A loop tryptophan, directly after an arginine, is the landmark of this site on a transcriptional regulator from Bacillota. Around it lie helices bearing both hydrophobic and acidic side chains. The binder is an 80-residue minibinder that meets them with two helices of its own.

Target sequence: MTTTNQGFEIIQDIMKLRWIPEILMTISMGYSNYSDILNHIEGLSHTELNRKLALLTEKKAIIKESDHIRSGYILTDFGSDLEHIFKHFLDIAEKYEPLLAK

Starting binder: MSEREARLARLKIFYKLQKLSLIMVKLILKIIEEYFEEKKKKGEEPEEYVVRLYEEAKEEKKEIKKLIKLSERLIKEVEQ

This is the structural model for those sequences.
């Protein structure tokens, strides 16, 4: 029933953002194949990584390079912009943390 | 930047993301709990998909708390 799901759609969308900043940042750092991504993000499971890579691919934030010797993911321009937005958000949060934490 | 310094920088960024995720999941739980209270006032049962969402969010909160503790320990170890 589609109408019963609309009341909590934004909550579901927010929960889907879990791990997305970490994955984008890890790829941006040069850790671009599946094993490298998984091993560089503490607590990330195979299930979550598979789910989030599928989501990021569907949204065209990443693409899988199948034509190179190494299998891996790269950020699209959109994915790179998203990663920059998350980095900027963290910079702002850190900048104002001393004022807010007191 | 050395490999140790790069790892420490990554650990600190991800630690901050886990702390933000904890704040977000706590807010989500409060929103759903308010929905449960409104259903109770009306004598209605909560929708099953919202109950499952609530249980998922509770489990995620537990996992985020574990990860925050792990991140704090790892940061201390790398800084030594």
């Amino acid at each position: 029933m589609t109408t019963t799901n609309q009341g909590f759609e934004i909550i579901q969308d927010i929960m889907k953002l879990r791990w997305i900043p970490e994955i984008l940042m890890t790829i941006s750092m040069g850790y671009s194949n599946y094993s490298d991504i998984l091993n560089h993000i503490e607590g990330l499971s195979h299930t979550e990584l598979n789910r989030k890579l599928a989501l990021l691919t569907e949204k065209k934030a990443i693409i899988k390079e199948s034509d190179h010797i190494r299998s891996g993911y790269i950020l699209t321009d959109f994915g790179s912009d998203l990663e920059h937005i998350f980095k900027h958000f963290l910079d702002i949060a850190e900048k104002y943390e001393p004022l807010l934490a007191k | 930047m050395s490999e140790r310094e790069a790892r420490l920088a990554r650990l600190k960024i991800f630690y901050k993301l886990q702390k933000l995720s904890l704040i977000m999941v706590k807010l989500i739980l409060k929103i759903i709990e308010e929905y449960f209270e409104e259903k109770k006032k009306k004598g209605e049962e909560p929708e099953e998909y919202v109950v499952r969402l609530y249980e998922e969010a509770k489990e995620e909160k537990k996992e985020i708390k574990k990860l925050i503790k792990l991140s704090e320990r790892l940061i201390k170890e790398v800084e030594q």

All structures and outcomes here are model-based predictions, and none has been tested by experiment. Each variant carries one mutation and is compared with the incumbent, the best design up to that point.

## Variant 1: Y49→K

It seems from the prediction that the Y49→K variant binds the target far less strongly than the incumbent. Binder Y49, in helix 2, rests against target T4, N5 and F8 and hydrogen-bonds to the T4 backbone. With lysine there, the model cannot place the binder reliably. A flexible, charged chain is probably a poor substitute for a flat ring beside target F8. The mutation is dropped.

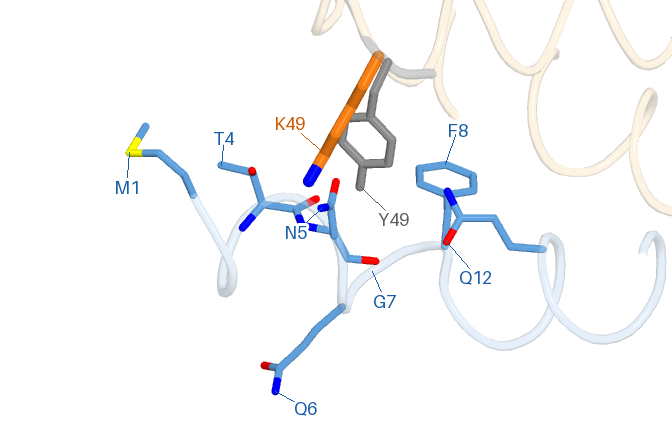
Y49→K overlaid on the incumbent's pose near target T4, N5 and F8, with the old side chain gray, the new one orange and target residues blue. Only one of the repeated predictions is pictured each time, with dashes for its possible hydrogen bonds; the discussion ignores those that don't recur across predictions.

## Variant 2: K16→R

For K16→R, the predicted effect on binding is essentially none. Binder K16, in helix 1, lies against target E94 and forms a salt bridge with it, whereas arginine leans on target L90. Elsewhere, binder I13 picks up target M25, while binder S21 and Y49 lose target R18 and T4. The salt bridge itself appears dispensable when a long, positive side chain remains. K16 stays.

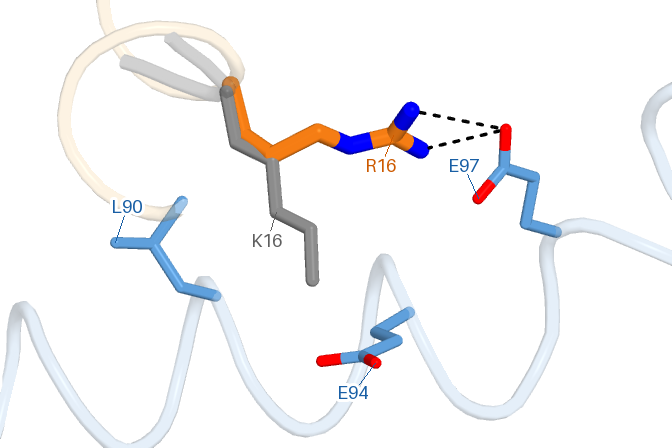
K16→R with target L90, E94 and E97.

## Variant 3: K16→E

The K16→E change is predicted to hurt binding badly. The lysine's pairing with target E94 is gone, and no dependable complex emerges. Glutamate would bring a negative charge close to target E94 and E97, so repulsion is a likely cause. The incumbent stands.

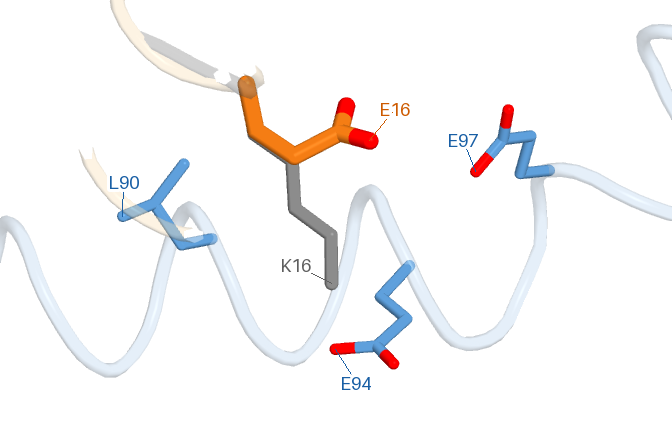
K16→E overlaid on the incumbent's pose beside target L90, E94 and E97.

## Variant 4: L53→F

With L53→F in place, the binder is expected to fall far short of the incumbent. Binder L53, in helix 2, nestles among target F8, I11, Q12 and M15, and the phenylalanine version has no trustworthy docking arrangement. Both side chains are hydrophobic, which points to shape: the larger, rigid ring may not fit a space already surrounded by target residues. Leucine is retained.

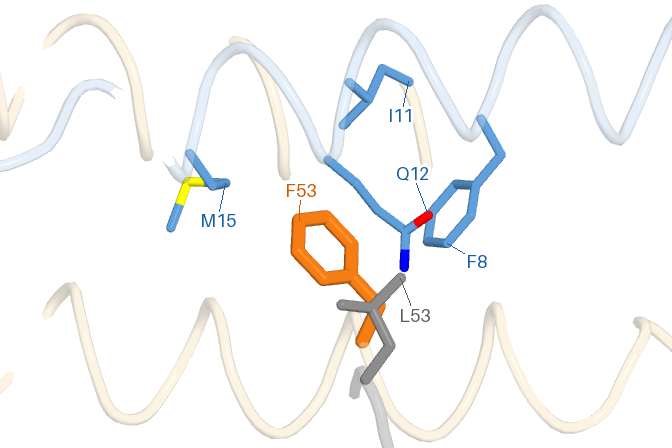
L53→F among target F8, I11, Q12 and M15.

## Variant 5: F14→L

The F14→L variant seems, in the model, to bind much more weakly than the incumbent. Binder F14, in helix 1, spans target E22, M25 and I41; with leucine, the binder's position becomes uncertain. The smaller side chain plausibly cannot cover this broad patch. Taken with variant 4, this suggests that the best hydrophobic size depends on the local surface. F14 remains.

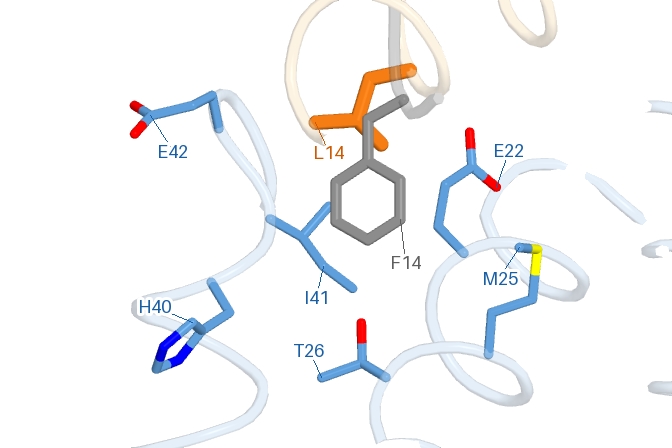
F14→L facing target E22, M25 and I41.

## Variant 6: L20→I

For L20→I, the computed effect is strongly unfavorable. Binder L20, in helix 1, sits against target F89, and the isomer yields no convincing bound structure. Isoleucine branches closer to the backbone, which may spoil the fit or strain the helix, though one lost contact hardly explains so large a drop. The mutation is discarded.

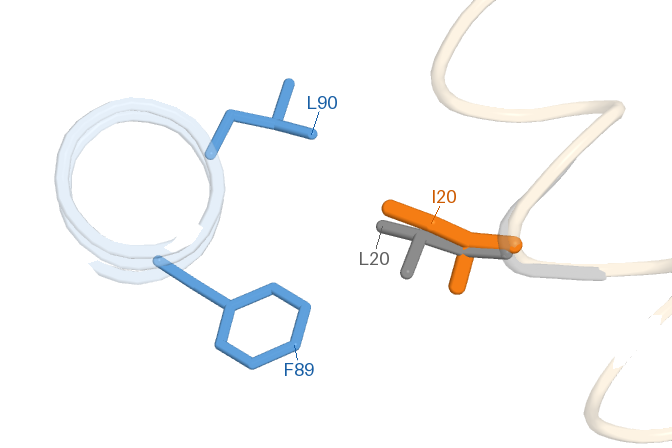
L20→I overlaid on the incumbent's pose next to target F89 and L90.

## Variant 7: I28→E

The I28→E change hurts predicted binding. Binder I28, in helix 1, covers target I11 and M15, while glutamate makes no lasting contact with the target. The binder also shifts, and its S21, M24 and Y35 come away from target R18, I14 and F8. A carboxylate is costly to bury against nonpolar side chains, which probably drives the movement. I28 is kept.

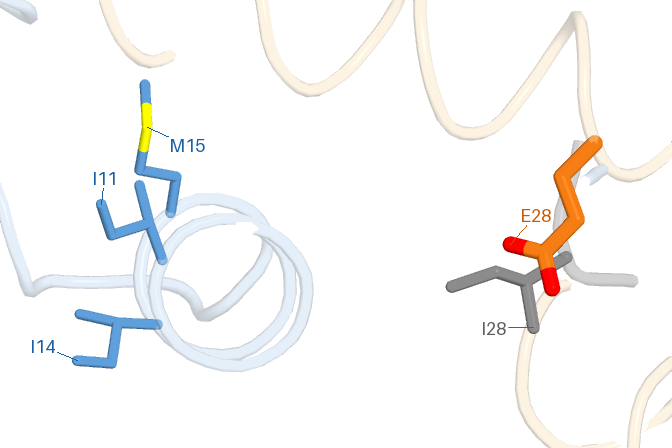
I28→E opposite target I11, I14 and M15.

## Variant 8: K19→M

With K19→M in place, the binder appears to underperform the incumbent by a wide predicted margin. Binder K19, in helix 1, only grazes target E97, yet methionine leaves the model unsure where the binder sits. So faint a contact does not account for the result, although longer-range attraction to this acidic stretch could matter. The lysine stays.

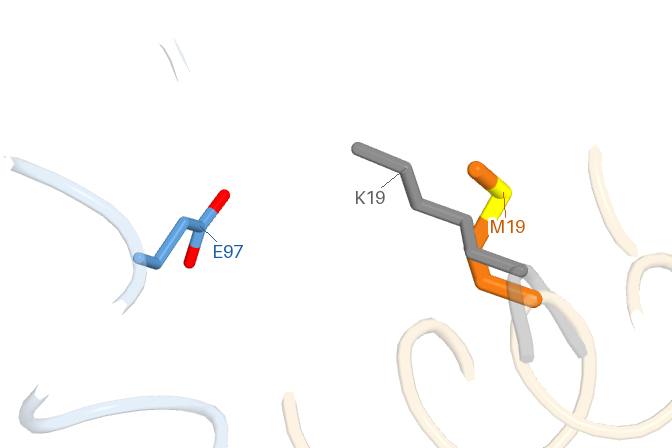
K19→M overlaid on the incumbent's pose near target E97.

## Variant 9: E47→D

It seems that the E47→D variant binds more strongly than the incumbent, as modelled. Binder E47, in the loop between the helices, rests on target T4; the shorter aspartate just brushes target N5. Binder Y49 gives up its packing on target T4 but gains packing and a hydrogen bond with target Q12, and binder L11 reaches target E42. Binder S21 and L53 lose target R18 and M15. Since aspartate contributes little directly, any benefit may come from this resettling. The variant becomes the incumbent.

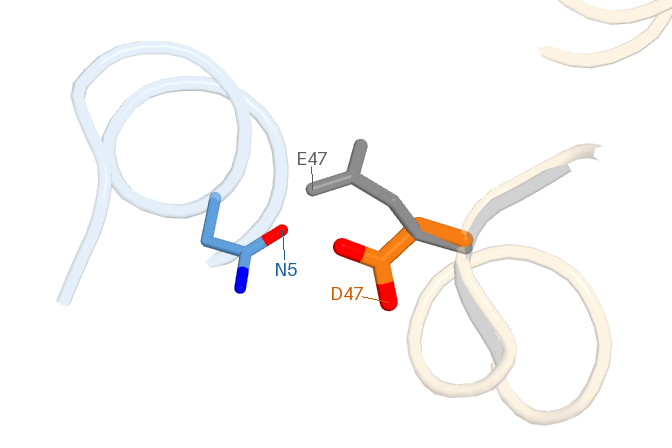
E47→D near target N5, with the old binder overlaid on the new pose.

## Variant 10: L17→Y

For L17→Y, the prediction is no real effect. Binder L17, in helix 1, contacts target P21, E22, M25 and L90. Tyrosine keeps all but M25 and adds target F86, including a hydrogen bond to its backbone. Binder I13 and L20 gain target M25 and L90, while binder R10 and L11 lose their packing on target M29 and E42. There is apparently room for a ring, but gains and losses may cancel. Leucine carries forward.

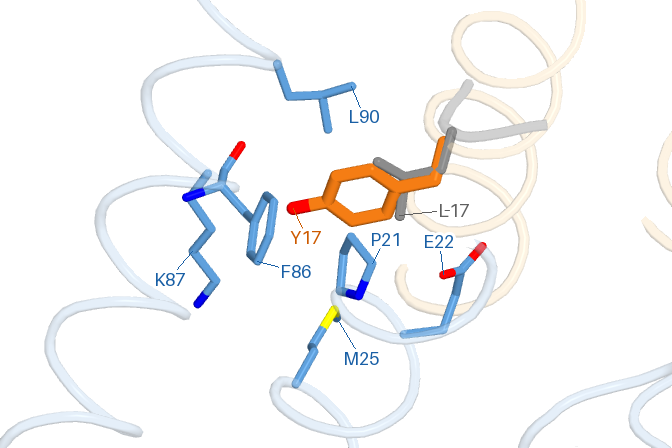
L17→Y among target P21, E22, M25, F86 and L90.

## Variant 11: K16→G

The K16→G change is expected to hurt binding severely. It removes the salt bridge from binder K16 to target E94, and no reliable arrangement is found. Arginine also lacks that bridge and is tolerated, so the likelier problem is losing the whole positive side chain, along with glycine's tendency to loosen helices. K16 is again retained.

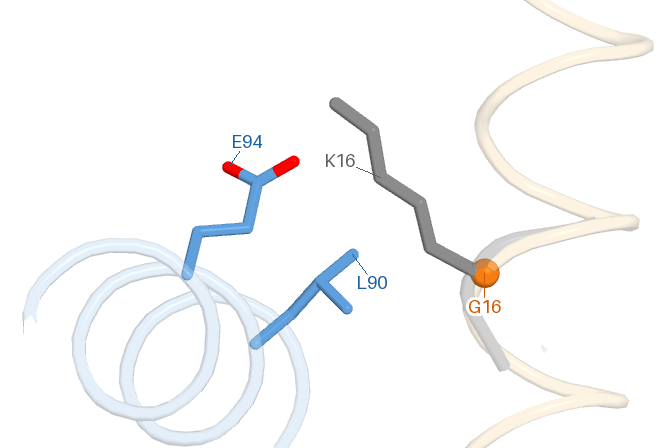
K16→G overlaid on the incumbent's pose beside target L90 and E94.

## Variant 12: L67→A

With L67→A in place, the binder is predicted to match the incumbent. Binder L67, in helix 2, leans on target W19, whereas alanine makes only glancing contact with target R18. Binder L70 meanwhile settles against target E42. Prominent as the tryptophan is, this contact with it appears either minor or replaceable. The incumbent keeps L67.

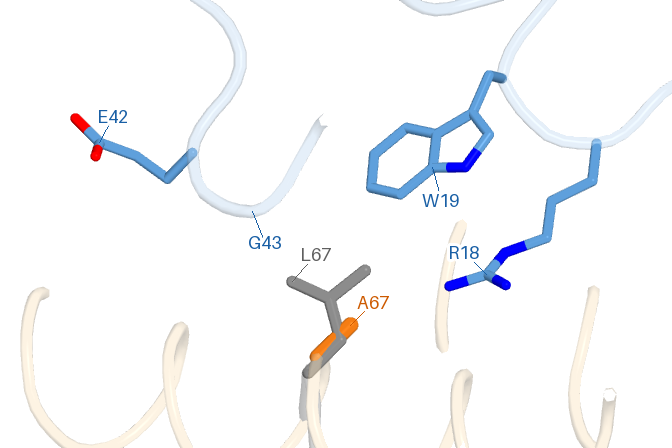
L67→A near target R18, W19, E42 and G43.

## Variant 13: S71→Y

It seems from the model that the S71→Y variant binds far more strongly than the incumbent. Binder S71, in helix 2, has no persistent target contact. Tyrosine lies along target E42 and hydrogen-bonds to its backbone. On helix 1, binder Q18 regains hydrogen bonds to target R18 and E22, and binder S21 returns to target R18. The long ring probably bridges a gap that serine cannot, steadying the middle of the interface too. This variant, carrying D47 and Y71, is the new incumbent.

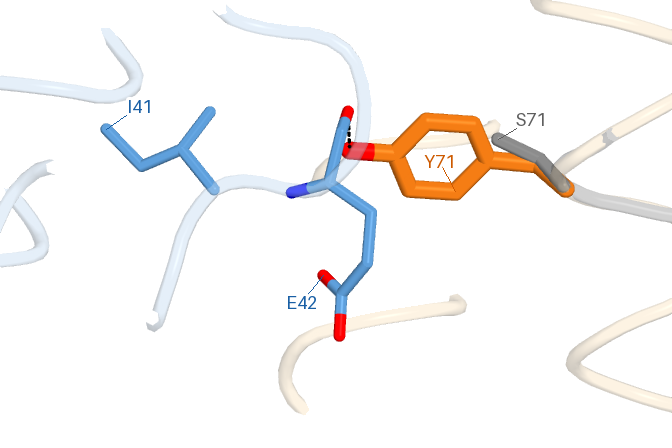
S71→Y beside target I41 and E42.

## Variant 14: D47→E

For the reversal D47→E, the computed effect is negligible. Binder D47 skims target N5, and glutamate skims target T4. Binder Y35 loses target T4, while binder Y49 loses target E9 and its hydrogen bond to target Q12. That bond therefore looks inessential, and the advantage of aspartate in variant 9 seems to depend on context, perhaps fading once binder Y71 anchors the complex. D47 stays.

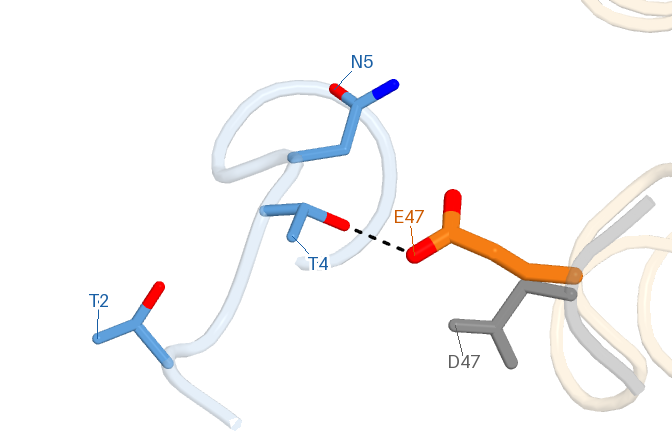
D47→E near target T2, T4 and N5.

## Variant 15: Y71→R

The Y71→R change hurts binding in the prediction. Arginine preserves the hydrogen bond from binder position 71 to the target E42 backbone, but loses the packing and forms no salt bridge. Binder L70 gains target E42, but binder Q18 and S21 lose their links to target R18, and binder Y35 leaves target T4. The backbone bond alone appears insufficient, and the ring's surface probably supplies part of tyrosine's advantage. Y71 is kept.

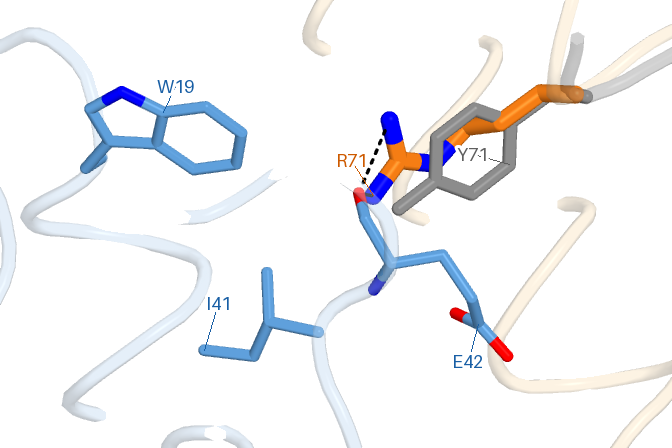
Y71→R with target W19, I41 and E42.

## Variant 16: I13→T

With I13→T in place, the binder is expected to perform about as well as the incumbent. Binder I13, in helix 1, is only marginally in contact with target M25 and L90, and so is threonine. The position seems peripheral enough to accept a smaller, more polar residue. The mutation is not adopted.

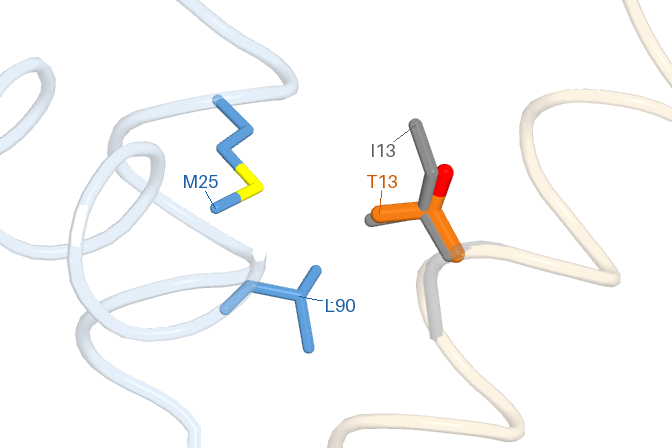
I13→T near target M25 and L90.

## The resulting design

The best design overall is variant 13, which combines E47→D and S71→Y. It is predicted to bind far better than the starting design, with a confidently modelled interface.

Final binder: MSEREARLARLKIFYKLQKLSLIMVKLILKIIEEYFEEKKKKGEEPDEYVVRLYEEAKEEKKEIKKLIKLYERLIKEVEQ

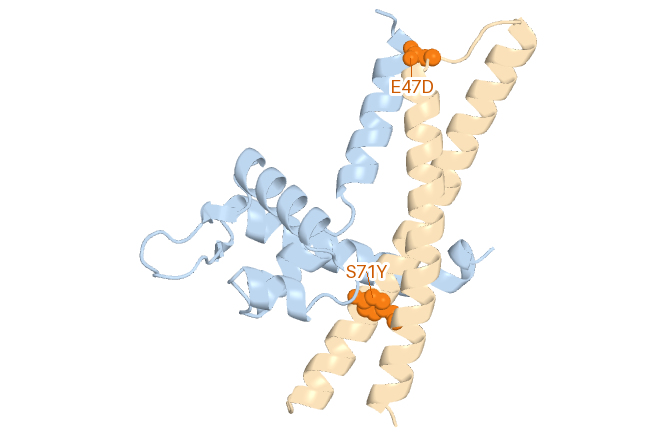
The whole final complex, with the target pale blue, the binder pale orange and the side chains that differ from the start as orange spheres.

## What this target wants

The predictions favor closely fitted hydrophobic side chains against the target helix bearing F8, I11 and M15: binder I28, L53 and the aromatic Y49. They also favor binder F14 across target E22, M25 and I41, and binder L20 near target F89. At binder position 71, they prefer a tyrosine that both covers target E42 and bonds to its backbone.

Near the acidic target E94 and E97, the favored binder residues are positive: lysine or arginine at 16, and lysine at 19. Target R18 is met by binder Q18, S21, E60 and I64, though these are never mutated and their individual worth is unknown. Binder positions 13, 17 and 67 tolerate the substitutions tried, and aspartate at 47 helps in only one of two settings.

In the binder, the predictions argue against charge at 28 or 49, glutamate or glycine at 16, methionine at 19 and arginine in place of Y71. They also disfavor seemingly mild hydrophobic swaps at 14, 20 and 53, where shape appears to matter as much as chemical class.